# Fitting a minibinder to a DUF4154 domain-containing protein

This site on a DUF4154 domain-containing protein from Sphingomonadaceae posed a problem of mixed chemistry. Oily side chains lay beside arginine and lysine, so a binder had to cover nonpolar surface without stranding charges away from water.

Target sequence: MLAVGPIALGCAAPLAAELNVPIAVRVVSFVQPSPTGLITVAILYDPGDAASEAEAASIERAVGSGLSVGRSVVRAHRVPVSTMGSLSGYRVAFVTAGLRTEQGSIAIAANRASVLTISSDRACVQTGRCVVGVTASPKVQITVNRAAARAANIRFGSAFLMLVKEI

Starting minibinder, 63 residues: RKKVIALFHFKLGGKSYEKYFDDDDADMAWLLLELYEDNKDDDEQRKFYEKKLEKLIKKYKRR

A model of the two together, with the target as the first chain:
């Protein structure tokens, strides 16, 4: 006549924010010098994480066979973070949800290869592990971490920087 | 070097516009319009993008 079982309190999961791919891809056209031709993007994800895999599939679907931006065509390929190795050969990396423990190693690889990192994860941009954030909640905005951009050797045009939130 | 020219048809502040933009201005117009329309519930943010769009529109003649 005892035994108080624990009552599991439900935690409200944060609303998963998927990357706004049309905006994220457009951001690439503001890198200086302006890109032309084929832009190859890595969609970095963890196939063992459901949110990461779902976002990777969503991004891949949104890019489809390629998105035209300015004078460029963007094509994206899913790359499991565990097999990432080097990011040489990519211009851009989309950093999906569920990669918080990998974001440090992603940033190191991206900095070495001068790869622009873009994520919907606010914390990635705030900590300087991602260069660009494209968020949808509470408001739709673009954020840029200027120190992270410098570390990756990424420059943006001044007109673009005037419309983003800088960190 | 060939310019990218795009025709945009949009509403801003209750006015309808039909404007051509080229090169980096077309990319900027696209981005500003998307950000403006995606922030329907944030009047201050919409006004911010609207002001940027108005400056860009003033640079271009009607074709």
């Amino acid at each position: 006549m005892l035994a108080v079982g624990p009552i599991a309190l439900g935690c409200a999961a944060p609303l998963a924010a998927e990357l706004n791919v049309p905006i994220a891809v457009r951001v690439v056209s503001f890198v200086q010098p302006s890109p032309t031709g084929l832009i190859t993007v890595a969609i970095l994800y963890d196939p063992g994480d459901a949110a990461s895999e779902a976002e990777a599939a969503s991004i891949e679907r949104a890019v489809g066979s390629g998105l035209s931006v300015g004078r460029s065509v963007v094509r994206a390929h899913r790359v499991p973070v565990s097999t990432m190795g080097s990011l040489s050969g990519y211009r851009v990396a989309f950093v999906t949800a569920g990669l918080r423990t990998e974001q440090g190693s992603i940033a190191i690889a991206a900095n070495r290869a001068s790869v622009l990192t873009i994520s919907s994860d606010r914390a990635c941009v705030q900590t300087g592990r991602c260069v660009v954030g494209v968020t949808a909640s509470p408001k739709v905005q673009i954020t840029v971490n200027r120190a992270a951009a410098r570390a990756a050797n990424i420059r943006f045009g001044s007109a673009f920087l005037m419309l983003v939130k800088e960190i | 070097r060939k310019k990218v020219i795009a025709l945009f048809h949009f509403k801003l502040g209750g006015k309808s516009y039909e404007k051509y933009f080229d090169d980096d201005d077309a990319d900027m117009a696209w981005l500003l319009l998307e950000l403006y329309e995606d922030n329907k519930d944030d009047d201050e943010q919409r006004k911010f993008y609207e002001k940027k769009l108005e400056k860009l529109i003033k640079k271009y003649k009607r074709r």

All structures, and all verdicts on whether a swap helped, hurt or made no difference, were computed rather than measured. Each step applied the binder swaps in its heading to the incumbent, the best design so far.

## Leucine 31 to glutamate, glutamate 34 to lysine

In the binder's first helix, Leu31 had nestled among the target's Ile23, Arg26, Phe30, Ile142, Phe160 and Leu163, while Glu34 touched target Ile23. Evaluating the swaps suggested far poorer binding, and the starting design stayed. No reliable complex emerged, probably because burying a charge in that oily pocket was costly.

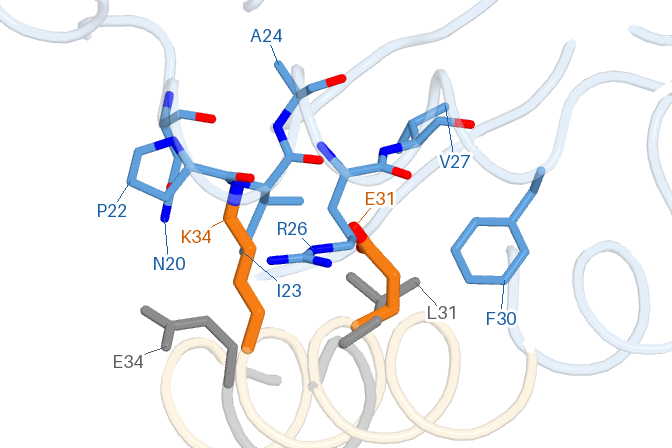
Leucine 31 to glutamate and glutamate 34 to lysine, overlaid on the earlier pose, with old side chains gray, new ones orange and target residues, including Ile23, Arg26 and Phe30, blue. Only one of the repeated predictions is pictured each time, with dashes for its possible hydrogen bonds; the text goes by what most predictions agree on, which may be fewer bonds.

## Aspartate 24 to leucine, glutamate 34 to methionine

Early in the same helix, Asp24 had grazed target Phe30 and Ser34, while Glu34 met target Ile23. Against the incumbent, the variant was predicted to be a poorer binder. Leu24 reached target Ser29 and Phe30, and Met34 kept target Ile23. Losses elsewhere, including Leu31's contact with target Arg26, may have outweighed the added packing.

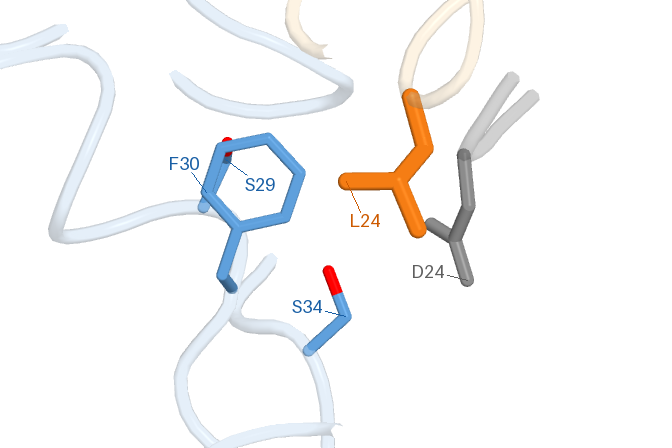
Aspartate 24 to leucine, beside target Ser29, Phe30 and Ser34.

## Aspartate 23 to tyrosine, aspartate 24 to glutamine

The binder's loop residue Asp23 had formed a salt bridge with target Arg71, and Asp24 had brushed target Phe30 and Ser34. The modeled complex suggested that these swaps loosened binding. Tyr23 lay against target Gly70 and Arg71, and Gln24 hydrogen-bonded to target Ser34, but these neutral contacts apparently could not replace the charge pair.

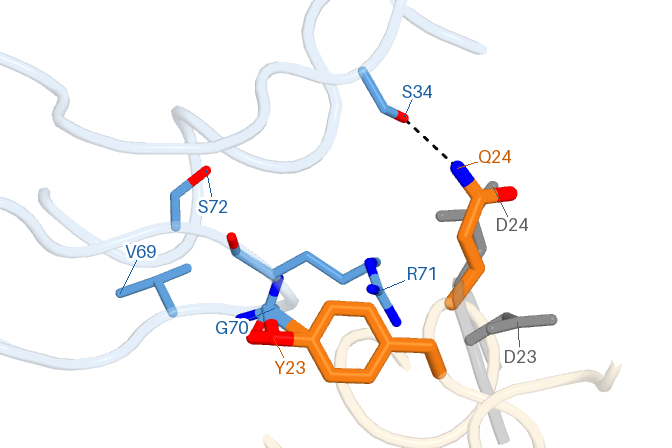
Aspartate 23 to tyrosine and aspartate 24 to glutamine, near target Ser34, Gly70 and Arg71.

## Arginine 1 to glutamine, aspartate 38 to tyrosine

The binder's Arg1 had skimmed target Arg71, and Asp38, ending the first helix, had rested on target Val140. With these swaps present, the binder's hold was expected to stay about the same, so the incumbent remained. Gln1 found no lasting partner, and Tyr38 still met target Val140, suggesting that the ring added little.

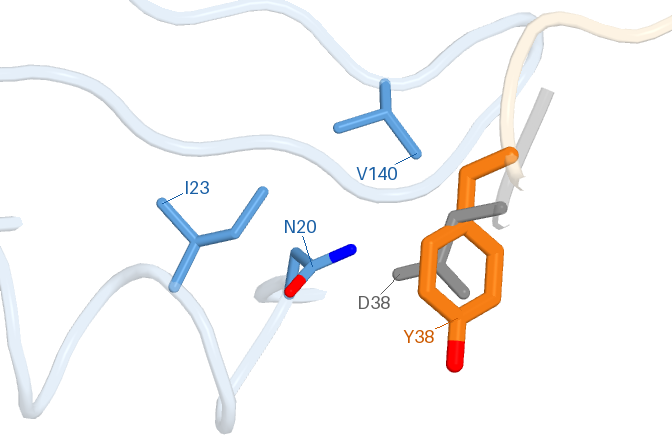
Aspartate 38 to tyrosine, with target Asn20, Ile23 and Val140.

## Arginine 1 to methionine, serine 16 to glutamate, methionine 28 to leucine, tryptophan 30 to phenylalanine

The binder's Met28 had covered target Phe30, Ala159 and Leu163, and Trp30 had spanned target Pro22, Ile23 and Arg26. Arg1 had only grazed the target, and Ser16, on a strand, had no steady partner. With these swaps, predicted affinity fell. Leu28 kept only target Phe30, the binder's new Phe30 kept only target Arg26, and neither Met1 nor Glu16 engaged. Thinner packing was a plausible cause.

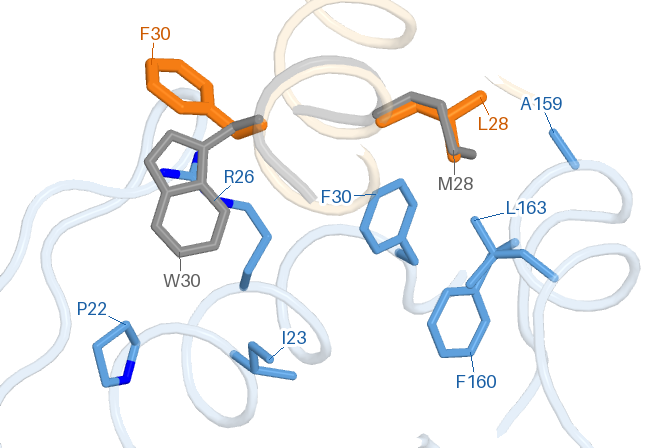
Methionine 28 to leucine and tryptophan 30 to phenylalanine, facing target Arg26, Phe30 and Leu163.

## Aspartate 24 to glutamate, methionine 28 to leucine, aspartate 38 to serine, tyrosine 49 to phenylalanine

The binder's Met28 had touched target Phe30, Ala159 and Leu163, and Asp38 had met target Val140. Asp24 and the second helix's Tyr49 had made only glancing contacts. Assessing the swaps suggested better binding, and this variant became the incumbent.

Glu24 hydrogen-bonded to target Ser34, Leu28 touched target Ala159, and Ser38 stayed on target Val140. Phe49 and the unchanged Leu35 settled against target Leu163. A longer acid and a less polar ring may have suited their surroundings, though no swap could be credited alone.

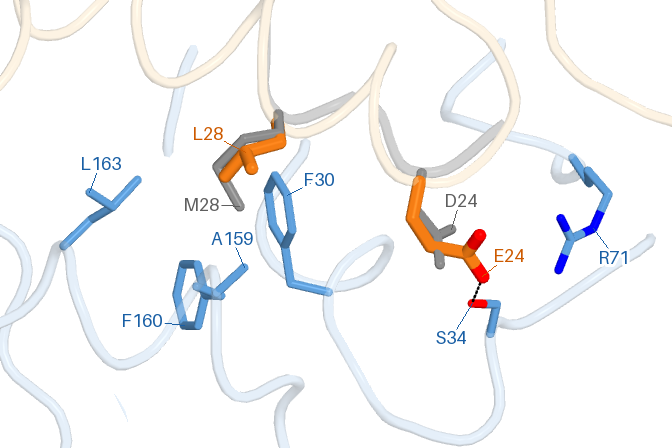
Methionine 28 to leucine and aspartate 24 to glutamate, near target Phe30, Ser34 and Ala159.

## Lysine 2 to glutamate, leucine 31 to arginine, glutamate 34 to leucine, serine 38 to alanine

The binder's Leu31 had filled the oily pocket, Lys2 had brushed target Arg71, and Glu34 and Ser38 had met target Ile23 and Val140, respectively. The variant was predicted to bind far more poorly than the incumbent. It could not be placed with confidence, and a charge at position 31 was again the likeliest culprit.

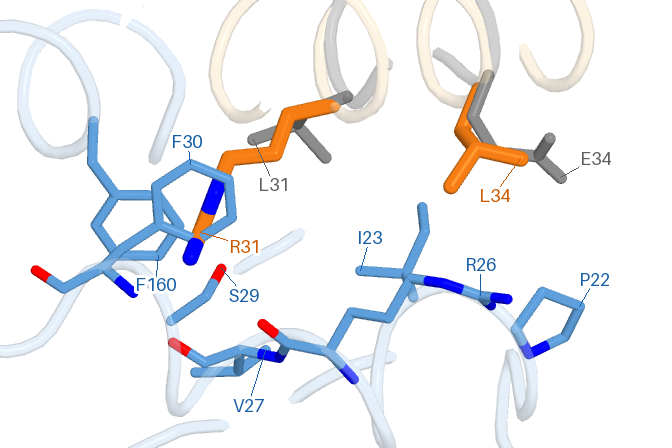
Leucine 31 to arginine and glutamate 34 to leucine, overlaid on the earlier pose by target Ile23, Arg26 and Phe30.

## Arginine 1 to tryptophan, valine 4 to glutamate, serine 38 to isoleucine, asparagine 39 to valine

The binder's Arg1 and Val4 had leaned on target Arg71, with Val4 also on target Gly70. Ser38 and, faintly, Asn39 had touched target Val140. The model suggested that the swaps greatly loosened binding. Ile38 and Val39 both met target Val140, but Trp1 and Glu4 had no stable partners, the binder shifted, and Glu24 lost target Ser34. Releasing the amino-terminal loop may have unsettled the fit.

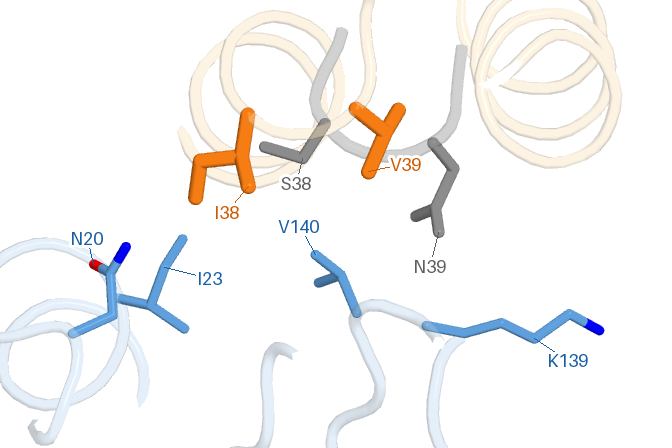
Serine 38 to isoleucine and asparagine 39 to valine, beside target Ile23, Lys139 and Val140.

## Aspartate 23 to glycine, tryptophan 30 to phenylalanine

The binder's Asp23 had paired with target Arg71, and Trp30 had covered target Pro22, Ile23 and Arg26. With both swaps in place, the hold was expected to loosen. Gly23 merely grazed target Gly70, and the smaller ring lost target Ile23. As with tyrosine at 23, the missing salt bridge probably contributed.

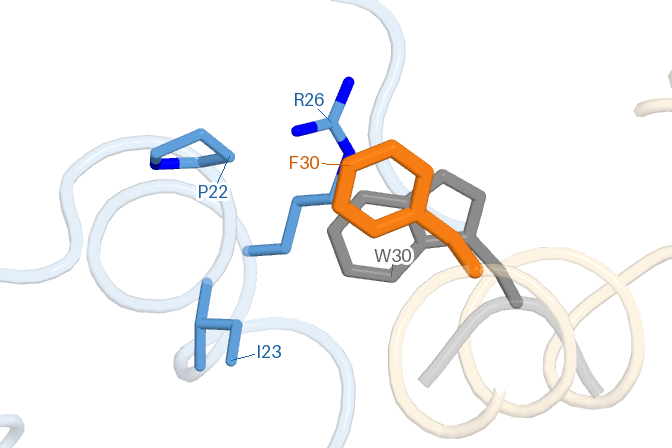
Tryptophan 30 to phenylalanine, with target Pro22, Ile23 and Arg26.

## Glutamate 34 to asparagine, leucine 35 to isoleucine

The binder's Glu34 had touched target Ile23, and Leu35 had touched target Leu163. These swaps lowered the computed affinity. Asn34 kept the old contact, but Ile35 met target Val140 instead, and Leu31 also lost target Leu163. Poorer coverage of that leucine may have been part of the cost.

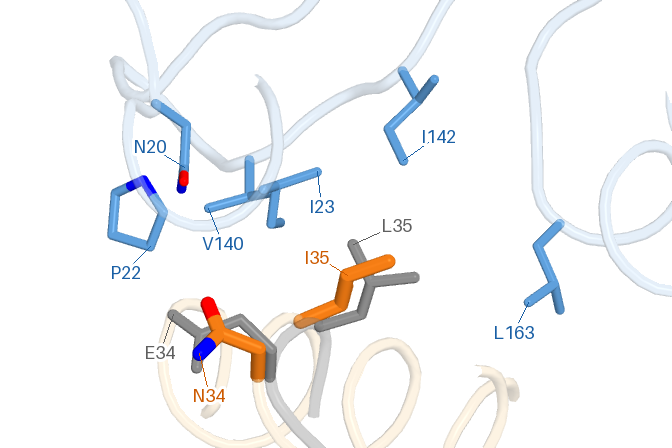
Leucine 35 to isoleucine and glutamate 34 to asparagine, near target Ile23, Val140 and Leu163.

## Leucine 31 to isoleucine, glutamate 34 to alanine

The binder's Leu31 had occupied the pocket, with Glu34 on target Ile23. Evaluating the pair suggested essentially unchanged binding, and neither swap was kept. Ile31 held target Ile23, Phe30 and Phe160, Ala34 still reached target Ile23, and Glu24 gained a salt bridge to target Arg71. The pocket seemed to tolerate another aliphatic shape.

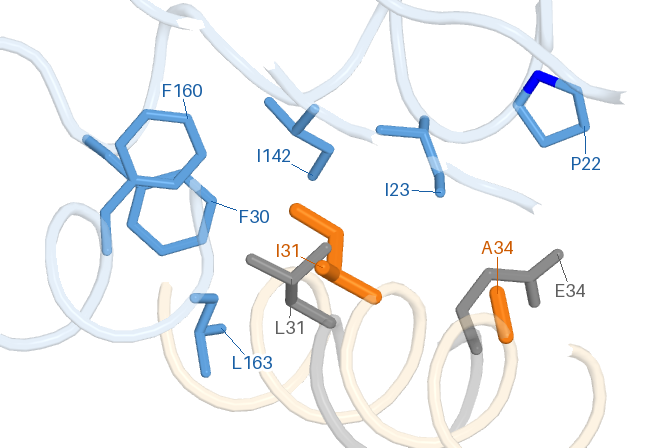
Leucine 31 to isoleucine and glutamate 34 to alanine, facing target Ile23, Phe30 and Phe160.

## Leucine 28 to tyrosine, glutamate 34 to phenylalanine

The binder's Leu28 had rested on target Ala159, and Glu34 on target Ile23. Against the incumbent, the swaps were predicted to leave a weaker binder. Tyr28 added target Leu163, and Phe34 added target Asn20 and Pro22. However, Val4 lost target Gly70 and Arg71, and Glu24 lost target Ser34, so the rings may have fitted at the expense of other contacts.

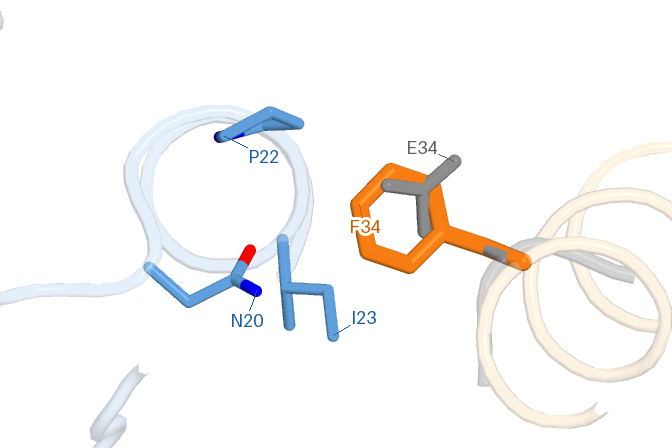
Glutamate 34 to phenylalanine, beside target Asn20, Pro22 and Ile23.

## Tryptophan 30 to phenylalanine, leucine 31 to isoleucine

The binder's Trp30 had lain across target Pro22, Ile23 and Arg26, next to Leu31 in the pocket. The modeled complex suggested tighter binding, and both swaps were carried forward.

The binder's Phe30 kept target Pro22 and Arg26, while Ile31 kept target Ile23 and Phe30. Asp23 and Glu24 pressed against target Arg71, and Val4 moved to target Ser68. Each swap had appeared before, in other company, without a predicted gain. Together they may have seated the helix differently, though their own reduced contacts did not explain the result.

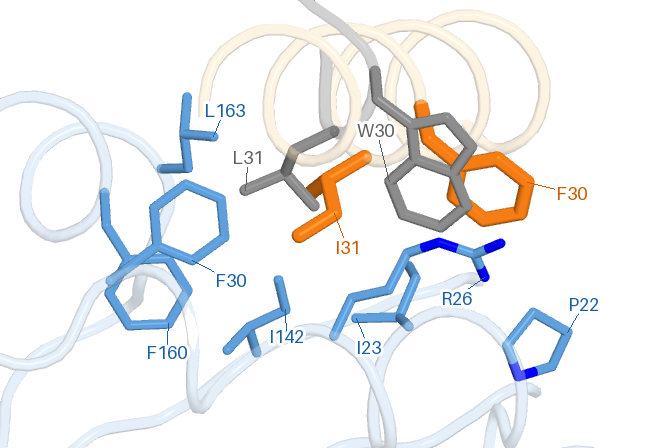
Leucine 31 to isoleucine and tryptophan 30 to phenylalanine, among target Pro22, Ile23, Arg26 and Phe30.

## Phenylalanine 30 to glutamate, isoleucine 31 to phenylalanine

The binder's Phe30 had covered target Pro22 and Arg26, and Ile31 had met target Ile23 and Phe30. With these swaps present, the hold was expected to loosen sharply. No dependable pose was found. Glutamate probably sacrificed nonpolar cover, and a ring may have crowded the pocket, but the effects could not be separated.

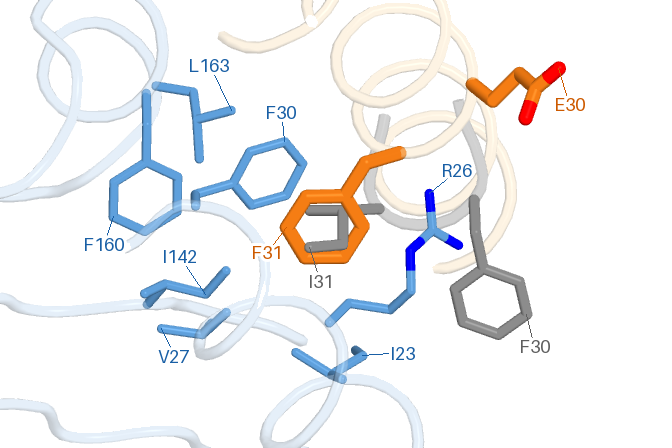
Isoleucine 31 to phenylalanine and phenylalanine 30 to glutamate, near target Ile23, Arg26 and Phe160.

## Leucine 32 to isoleucine, phenylalanine 48 to tyrosine

The binder's Leu32 had touched target Leu163, while Phe48, in the second helix, had scarcely reached target Met162. Through these swaps predicted affinity rose, giving a new incumbent.

Ile32 kept target Leu163, and Tyr48 hydrogen-bonded to the backbone of target Met162. Leu28 regained target Ala159 and Ile31 reached target Leu163, although Glu24 lost its bond to target Ser34. The added hydroxyl, the repacking or both could have been responsible.

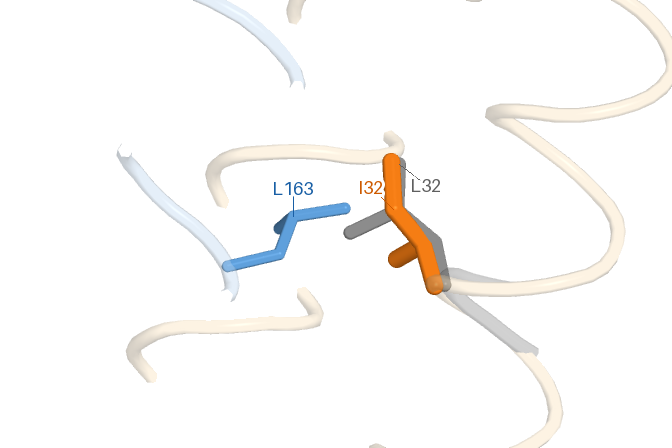
Leucine 32 to isoleucine, beside target Leu163.

## Leucine 28 to valine, leucine 35 to valine, asparagine 39 to aspartate, aspartate 42 to histidine

The binder's Leu28 had covered target Phe30, Ala159 and Leu163, and Leu35 had met target Val140. In the following loop, Asn39 had brushed target Lys139, with which Asp42 formed a salt bridge. Assessing the swaps suggested much poorer binding. The variant had no trustworthy placement, perhaps because the salt bridge's acid was gone and the valines were shorter and less suited to a helix.

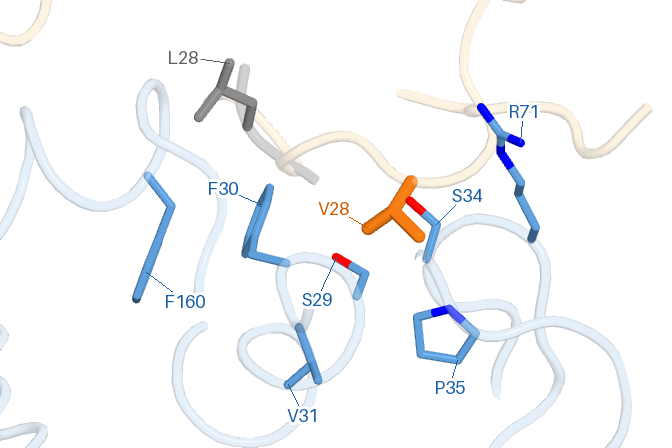
Leucine 28 to valine, overlaid on the earlier pose near target Phe30, Ser34 and Phe160.

## Valine 4 to threonine, alanine 26 to valine

The binder's Val4 had touched target Ser68, while Ala26 had no regular partner. The variant was predicted to bind about as well as the incumbent, which stayed. Thr4 hydrogen-bonded to the backbone of target Gly70, Val26 remained uninvolved, and Ile31 lost target Leu163. The new bond may have done little more than replace one to water.

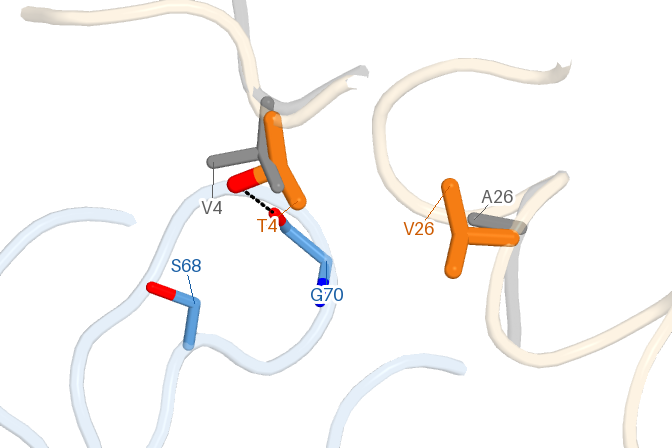
Valine 4 to threonine and alanine 26 to valine, with target Ser68 and Gly70.

## Isoleucine 31 to proline, leucine 35 to isoleucine

The binder's Ile31 had sat against target Ile23, Phe30 and Leu163, and Leu35 against target Val140. Modeling suggested far looser binding, and no convincing complex formed. Proline lacks the backbone hydrogen that a helix needs, so it probably distorted the center of the interface.

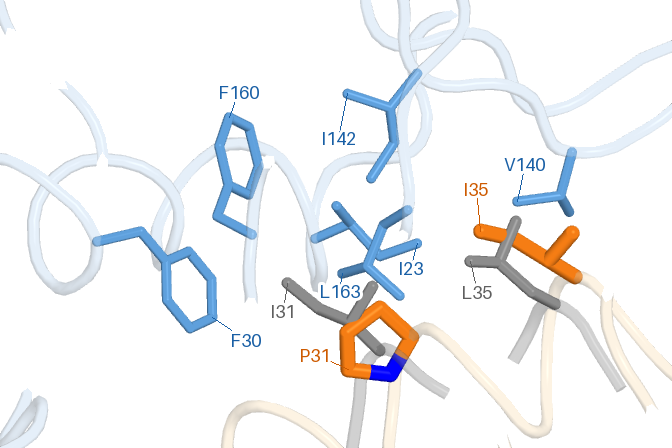
Isoleucine 31 to proline and leucine 35 to isoleucine, near target Ile23, Phe30 and Val140.

## The resulting design

The best design was the incumbent established by leucine 32 to isoleucine and phenylalanine 48 to tyrosine. It also carried Glu24, Leu28, Phe30, Ile31, Ser38 and Phe49, and was predicted to bind far better than the start, with a confidently modeled interface.

Final sequence: RKKVIALFHFKLGGKSYEKYFDDEDADLAFIILELYESNKDDDEQRKYFEKKLEKLIKKYKRR

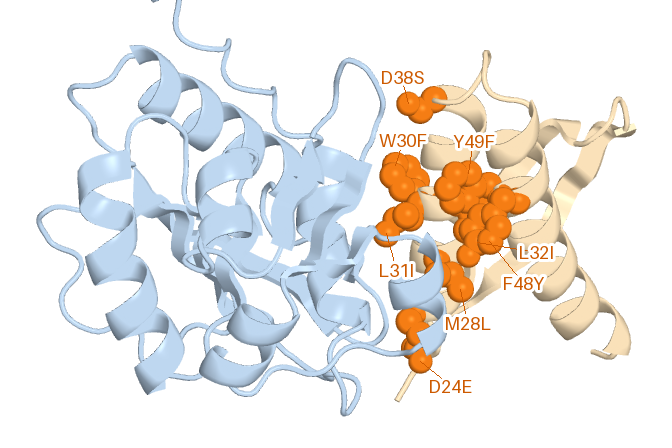
The final complex, with the target pale blue, the binder pale orange and side chains that differ from the start as orange spheres.

## What this target wanted

The predictions favored an aliphatic face on the binder's first helix. At its center was isoleucine or leucine at 31, against target Ile23 and Phe30, with Leu28, Ile32 and Leu35 extending the cover over target Ala159, Leu163 and Val140. An aromatic ring suited position 30, where phenylalanine came out ahead only alongside Ile31. On the second helix, the favored combinations put Phe49 on target Leu163 and Tyr48 within hydrogen-bonding reach of target Met162.

Around that core, the models favored acids facing positive charges: Asp23 and Glu24 for target Arg71, Asp42 for target Lys139, and Asp27, which was never varied, for target Arg26. A small serine at 38 sufficed beside target Val140.

The predictions disfavored variants with charge, proline or a ring at 31, glutamate at 30, valines at 28 and 35, or no acid at 23, and larger oily residues at 34 and 38 brought no evident gain. Because swaps always came in groups, these preferences remained inferences from combinations.